User: The target is a transposase zinc-binding domain-containing protein from a Candidatus Aminicenantes bacterium.

Target sequence: MPKIPTHLLDIYKERRKLIKELHSVGPFIRGSVVELRHSCGKKNCKRCQSGEKHPANYLSLSLSGKTKIIYLSKKDKMRAKRWVSNYRKLLEIAEKLSWLNVQIFTGKKM

Starting minibinder: SERANDAADRGFDAARQDLQDAVDRIYADGDDGDREERIMRAFERFNRQVQRVYRDWLRALSQ

Predicted complex (target, then binder):
Amino acid sequence: MPKIPTHLLDIYKERRKLIKELHSVGPFIRGSVVELRHSCGKKNCKRCQSGEKHPANYLSLSLSGKTKIIYLSKKDKMRAKRWVSNYRKLLEIAEKLSWLNVQIFTGKKM
Amino acid sequence: SERANDAADRGFDAARQDLQDAVDRIYADGDDGDREERIMRAFERFNRQVQRVYRDWLRALSQ
């Protein structure tokens, strides 16, 4: 029967909490959502025909060392921002778990 | 930590501003047949800057 040292009980409790958070992160994308103001290039766009620059949103990412640029509709902009934010959350949780596991491995709070 | 997150946010913002500046220069120079290639290279530079921001952020979190 494994025993958890009493001085590590809080560490094990926090690890269990973070493992639950990890499972609930949701879909994630390593990338960046970027808003650029420029001409859209469409012949029928009234704003471009008037010379006005207007915003367009892109998801920029690297895949196998190659850059991909994905145009985002207004609907997809919010989802892309959420999925990119989830990637940061995933990395932060992983870093916290790594530190807790070091303390469990050594048997010492640090 | 809050400091690490703030520094990362500033790094991402700087990368986005640099990309907008580069795109502005490309459009101001006019289209001499290589605009799409120049845009792609600007995004490649941007992605390298973002990768650096993530690396620095992760390093700061481990301190």

Expert: All structures and outcomes here are computed rather than measured, and each change in binding reflects how a structure prediction model scores that variant's interface.

User: What does L19V+Y27L+E44H+V50Y do to the starting design?

Expert: Predicted binding is far weaker. On the binder's first helix, Leu19 lies against the target's Val34 and Leu36, which the shorter Val19 hardly reaches. Leu27 keeps Tyr27's contact with target His38. On the second helix, His44 hydrogen-bonds to target Thr67, and Tyr50 leans on target Ser32. Elsewhere, binder Asp24 loses its salt bridge to target Lys53. Poorer cover of the hydrophobic Val34 and Leu36 may contribute, but the four mutations cannot be separated. The starting design remains the incumbent.

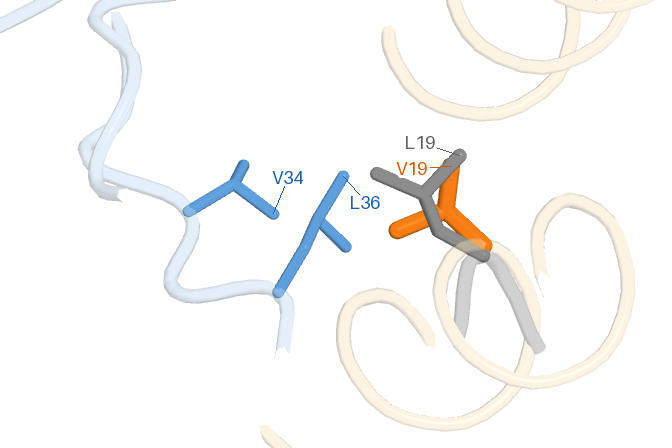
L19V beside target Val34 and Leu36, with the old side chain in gray, the new one in orange and target residues in blue. These views use one predicted model apiece and draw its polar contacts as dashes; the discussion ignores those that don't recur across predictions.

User: How about L19K+F43L+F46M+Y54E?

Expert: It underperforms badly in silico, and the model cannot place it with confidence. In the incumbent, Leu19, Phe43 and Phe46 cover the target's strands around Val34, Leu36 and Ser60, while Tyr54 meets Tyr87, Arg88 and Leu91 on a target helix. Removing three rings and adding two charges plausibly strips away too much nonpolar contact.

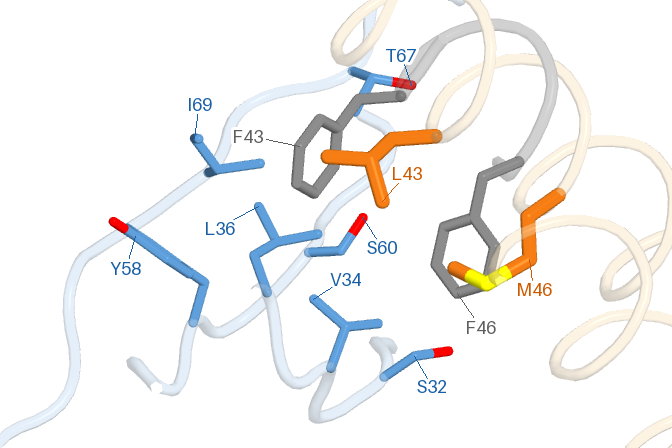
F43L and F46M, with target residues including Val34, Leu36, Ser60 and Ile69.

User: And F46H alone?

Expert: That is a predicted gain, and it becomes the incumbent. Phe46, on the second helix, rests against target Ser32, Val34 and Ser60. His46 still touches Ser32 and Val34 and adds a hydrogen bond to Ser32. A polar ring probably suits a spot bordered by serines better than a purely hydrophobic one. Binder Asn47 also settles against Ser60, and the gain comes even though Asp24's salt bridge drops out of this model.

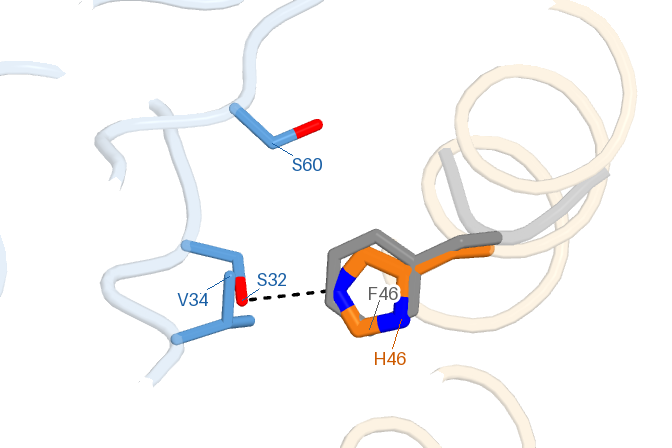
F46H with target Ser32, Val34 and Ser60.

User: With His46 in place, what comes of Y27N+F43L+H46L+W57Y?

Expert: A large predicted loss, with no reliable binding arrangement. Leucine cannot make His46's hydrogen bond, and the other mutations shrink the aromatic side chains facing target His38, the patch around Leu36 and Ile69, and the helix at Arg88, Leu91 and Glu92. Any of these could matter.

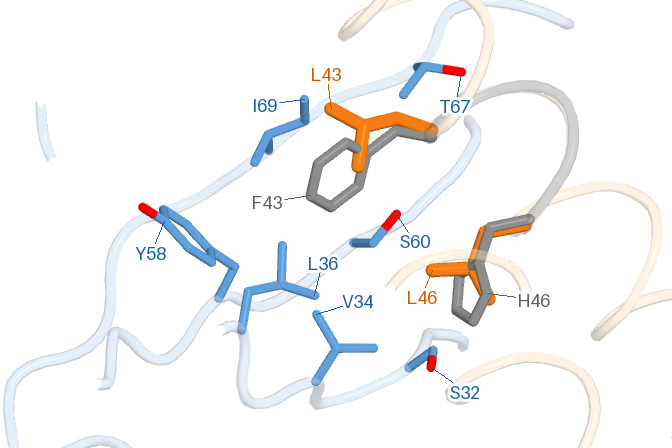
F43L and H46L laid onto the incumbent's pose, with target residues including Ser32, Val34, Leu36 and Ile69.

User: Where does N5E+Y27W+F43V+Y54H land?

Expert: It is far inferior by the score, and its placement is too uncertain to read new contacts. In the incumbent, Asn5 only grazes target Arg88, Tyr27 meets His38, and Tyr54 lies along the target helix. Phe43 spans target Leu36, Tyr58, Ser60 and Ile69, a reach valine is unlikely to match, though this step does not isolate it.

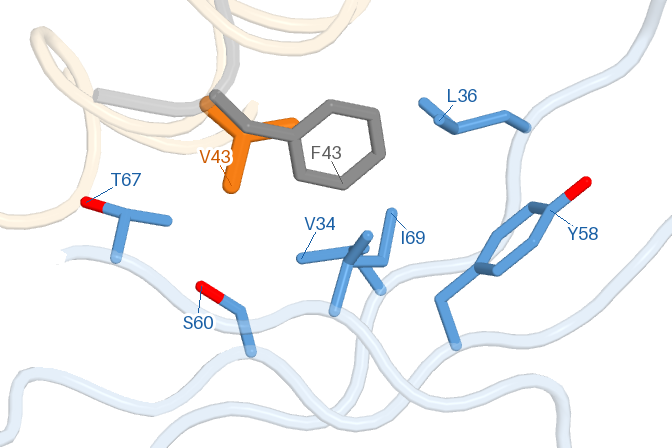
F43V with target residues including Leu36, Tyr58, Ser60 and Ile69.

User: What happens with D9S?

Expert: The mutation is predicted to be very harmful. Asp9, on the first helix, forms a salt bridge with target Arg88, whereas the short, neutral Ser9 holds no lasting contact. Binder Asn5 and Tyr54 pick up hydrogen bonds to target Glu92 and Arg88, but these do not compensate, and His46 loses its packing against Ser32 and Val34. The likely lesson is that Arg88 needs a negatively charged partner here.

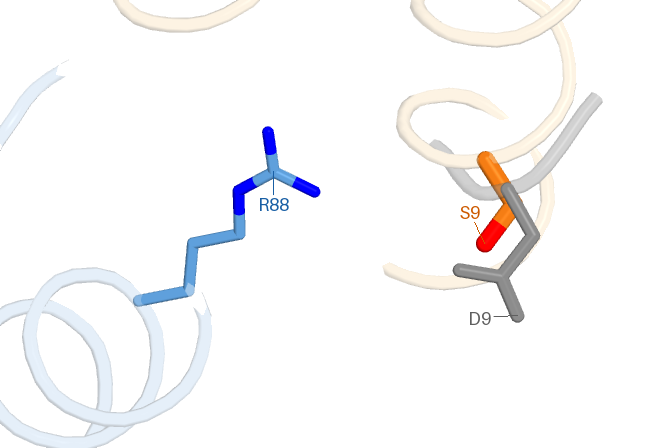
D9S with target Arg88.

User: Next is F12Y+Q20Y+Y27F+L58A.

Expert: This variant underperforms by a wide margin in silico, and no dependable complex emerges. The incumbent's Gln20 touches target Leu36 and hydrogen-bonds to the backbone of Arg37, a geometry tyrosine may not reproduce. Alanine removes most of the side chain with which Leu58 reaches target Leu91 and Glu95. The other two mutations add or remove a hydroxyl near target Arg88 and His38. The individual effects are unresolved.

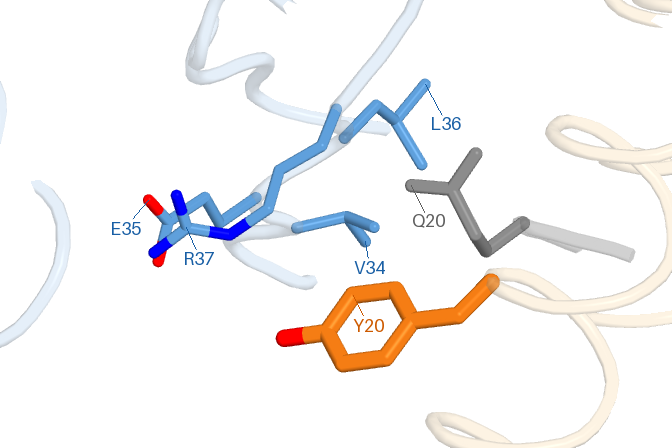
Q20Y with target Val34, Glu35, Leu36 and Arg37.

User: What about F43L by itself?

Expert: Predicted binding is much weaker, and this one mutation is enough to leave the model unsure where the binder sits. Leucine is still hydrophobic, so the inference is that the surface formed by target Leu36, Tyr58, Ser60 and Ile69 needs the size and flat face of Phe43. That could also account for the earlier combinations that put leucine or valine here, without clearing their other mutations.

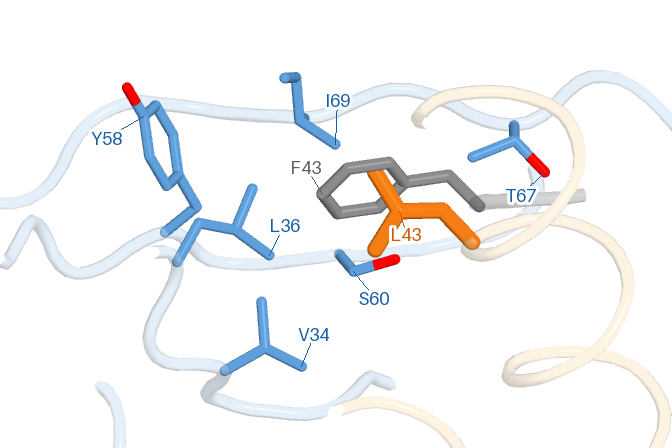
F43L with target residues including Leu36, Tyr58, Ser60 and Ile69.

User: How does N5H+E44R+W57F+L58V fare?

Expert: It outperforms the incumbent in silico and takes its place. Where Asn5 only brushes target Arg88, His5 lies against it and hydrogen-bonds to Glu92. Phe57 keeps Trp57's contacts with Arg88 and Leu91 but gives up Glu92, and Val58 retains Leu58's contacts with Leu91 and Glu95. Arg44 makes less contact with target Thr67 than Glu44 does.

Elsewhere, binder Ala8 meets Arg88, Val50 meets Ser32, and Gln51 hydrogen-bonds to target Arg30, while Phe12 and His46 lose some packing. The smaller side chains at 57 and 58 may let the binder settle differently against the target helix, but the gain belongs to the set as a whole.

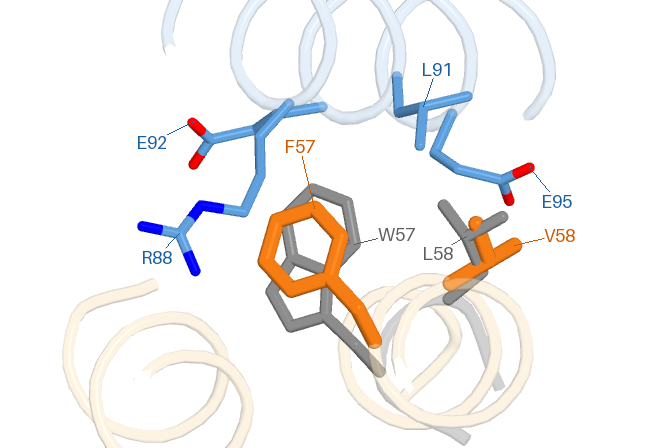
W57F and L58V with target Arg88, Leu91, Glu92 and Glu95.

User: From that incumbent, what does F12Q+Q20R+F43R+Y54F do?

Expert: It is markedly inferior by the score, with no trustworthy docked structure. Phe12 is only lightly engaged by now, but the other mutations replace Gln20 at target Arg37, put a charge into Phe43's largely hydrophobic site, and remove Tyr54's hydroxyl. Given the result for F43L, losing Phe43 is a plausible cause, though it need not be the only one.

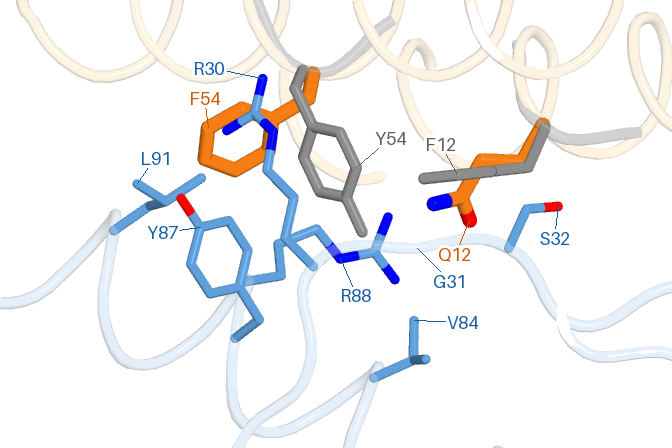
Y54F and F12Q laid onto the incumbent's pose, with target residues including Arg30, Gly31, Tyr87 and Arg88.

User: And Y54F without the others?

Expert: The predicted loss is large. Phe54 keeps the ring's contacts with target Arg30, Tyr87 and Leu91, but it cannot make the hydrogen bond that Tyr54 forms in this incumbent with the backbone of Gly31. Binder Asn47 also loses its packing against Ser60. The hydroxyl appears to be important, perhaps because it fastens the binder to a target loop while the ring holds the neighboring helix.

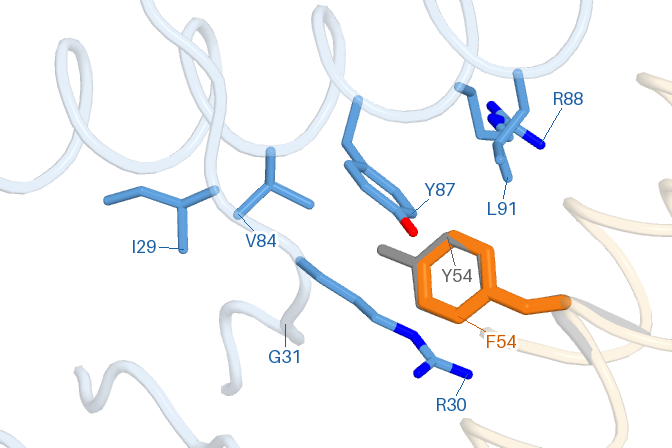
Y54F with target residues including Arg30, Gly31, Tyr87 and Leu91.

User: What is the result for Q20D+D24E+Y27Q+H46T?

Expert: The combination is predicted to be strongly harmful, and the model finds no convincing fit. It shortens the side chain that reaches target Arg37, lengthens Asp24, which pairs with Lys53 again in this incumbent, and replaces the histidine bonded to Ser32. Tyr27 by now only skims target His38 and Ser39. Polar contacts depend on reach and direction, so polar substitutes may miss them, but no single mutation can be blamed.

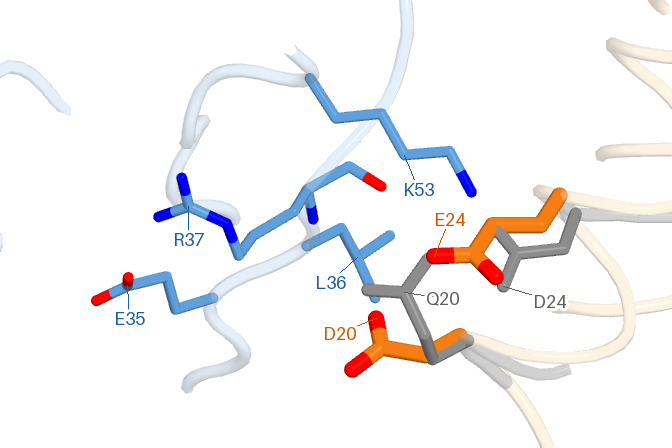
Q20D and D24E laid onto the incumbent's pose, with target Glu35, Leu36, Arg37 and Lys53.

User: Does D32P change anything?

Expert: It is predicted to be harmless, scoring about the same, so the incumbent stays. Binder position 32 lies in the loop between the helices, and neither aspartate nor proline keeps contact with the target. The loop seems to tolerate proline's restricted backbone.

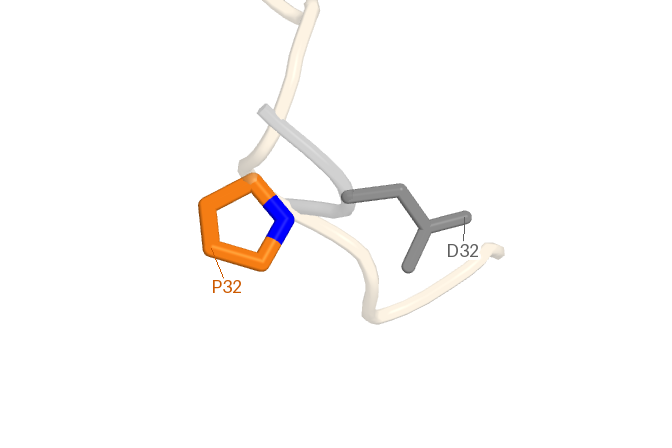
D32P, with no target residue close enough to be drawn.

User: How about R16K?

Expert: Predicted binding is essentially unchanged, and Arg16 is kept. On the first helix, Arg16 rests against target Val34, while Lys16 only brushes Ser32, Val33 and Val34. Meanwhile, binder His46 regains contact with Val34 and Asn47 hydrogen-bonds to Thr67. These shifts may offset each other, or either long, positive side chain may simply suffice.

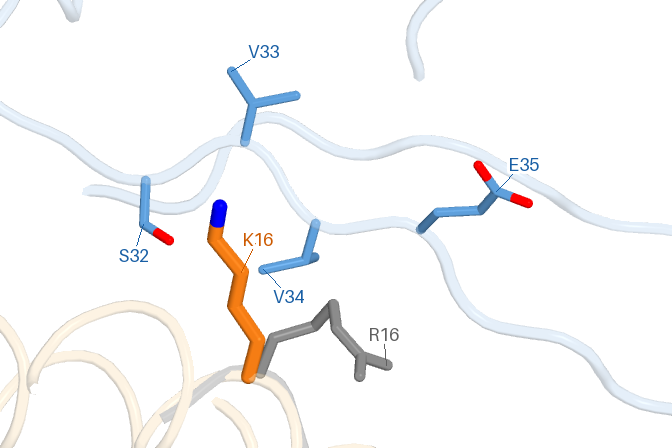
R16K with target Ser32, Val33, Val34 and Glu35.

User: What does F12L+L19A+M40P+L61K give?

Expert: A steep predicted loss, with the binder's position left uncertain. Besides changing the lightly engaged Phe12, it trims Leu19 over target Val34 and Leu36, and swaps Met40, which touches Thr67 and Ile69, for a proline that may distort the second helix. Lys61 could in principle complement target Glu92 and Glu95, which Leu61 contacts, but any such benefit is hidden in this combination.

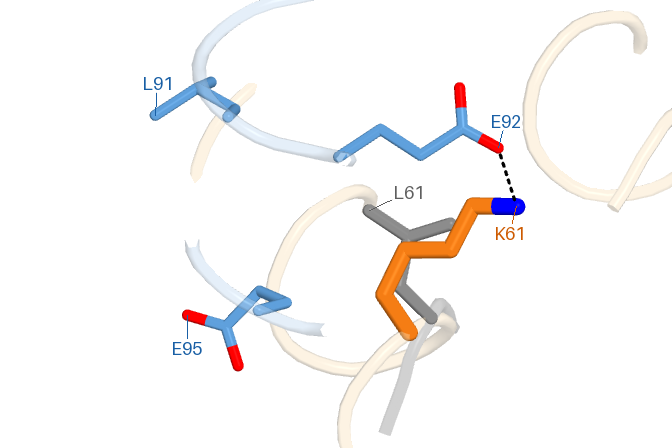
L61K with target Leu91, Glu92 and Glu95.

User: And Q20L?

Expert: It underperforms in silico, though less severely than the other losing variants, and is not kept. Leu20 preserves the contact with target Leu36 but cannot hydrogen-bond to Arg37's backbone. Binder Phe43, Asn47 and Val50 each lose a contact, while Arg44 and His46 each gain one. Glutamine probably suits this site because it offers both a nonpolar stem and a polar tip.

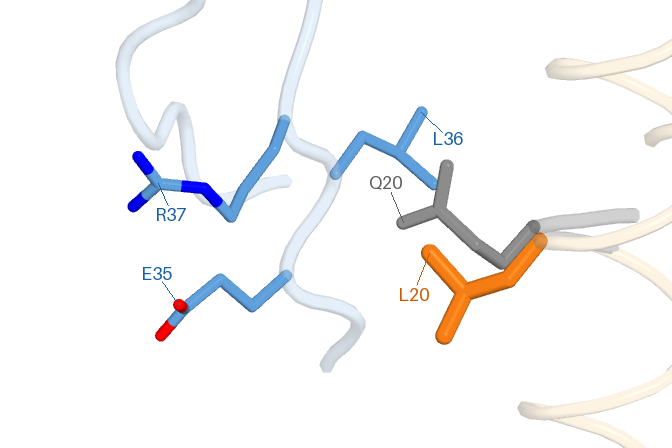
Q20L with target Glu35, Leu36 and Arg37.

User: Which design comes out best overall?

Expert: The one carrying N5H+E44R+F46H+W57F+L58V. Its predicted binding is far stronger than the starting design's, and its interface is modelled with confidence.

Its sequence is: SERAHDAADRGFDAARQDLQDAVDRIYADGDDGDREERIMRAFRRHNRQVQRVYRDFVRALSQ

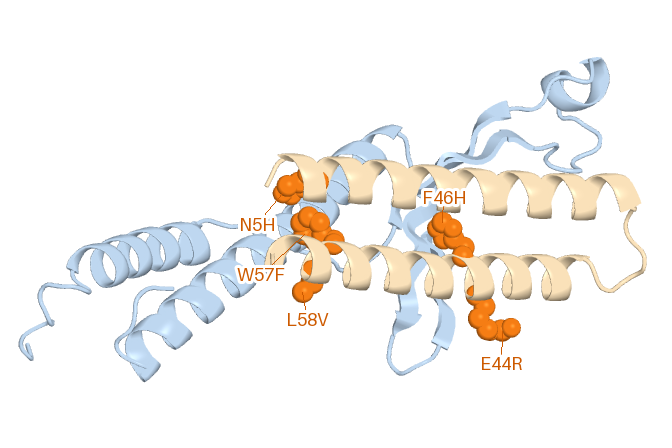
The whole final complex, with the target in pale blue, the binder in pale orange and the side chains that differ from the start as orange spheres.

User: So what does this target want from a binder?

Expert: The predictions favor hydrophobic cover of its strands and helix, secured by well-placed polar groups. Single mutations give the clearest evidence: a large aromatic ring at binder position 43 over target Leu36, Tyr58 and Ile69, an aspartate at 9 for Arg88, and a tyrosine at 54 whose hydroxyl reaches Gly31. They also favor histidine over phenylalanine at 46, beside Ser32, and glutamine over leucine at 20, beside Arg37.

Support is less direct for Leu19 and Met40 on the strands, for Asn47's hydrogen bonds to Ser60 and Leu61, and for His5, Phe57 and Val58 along the target helix, which arrive together with Arg44. Position 16 tolerates lysine and loop position 32 tolerates proline, neither with a predicted benefit. The changes to avoid, by these predictions, are shrinking Phe43, removing Asp9's charge, and giving up the hydrogen bonds that Tyr54 and Gln20 make to the target's backbone.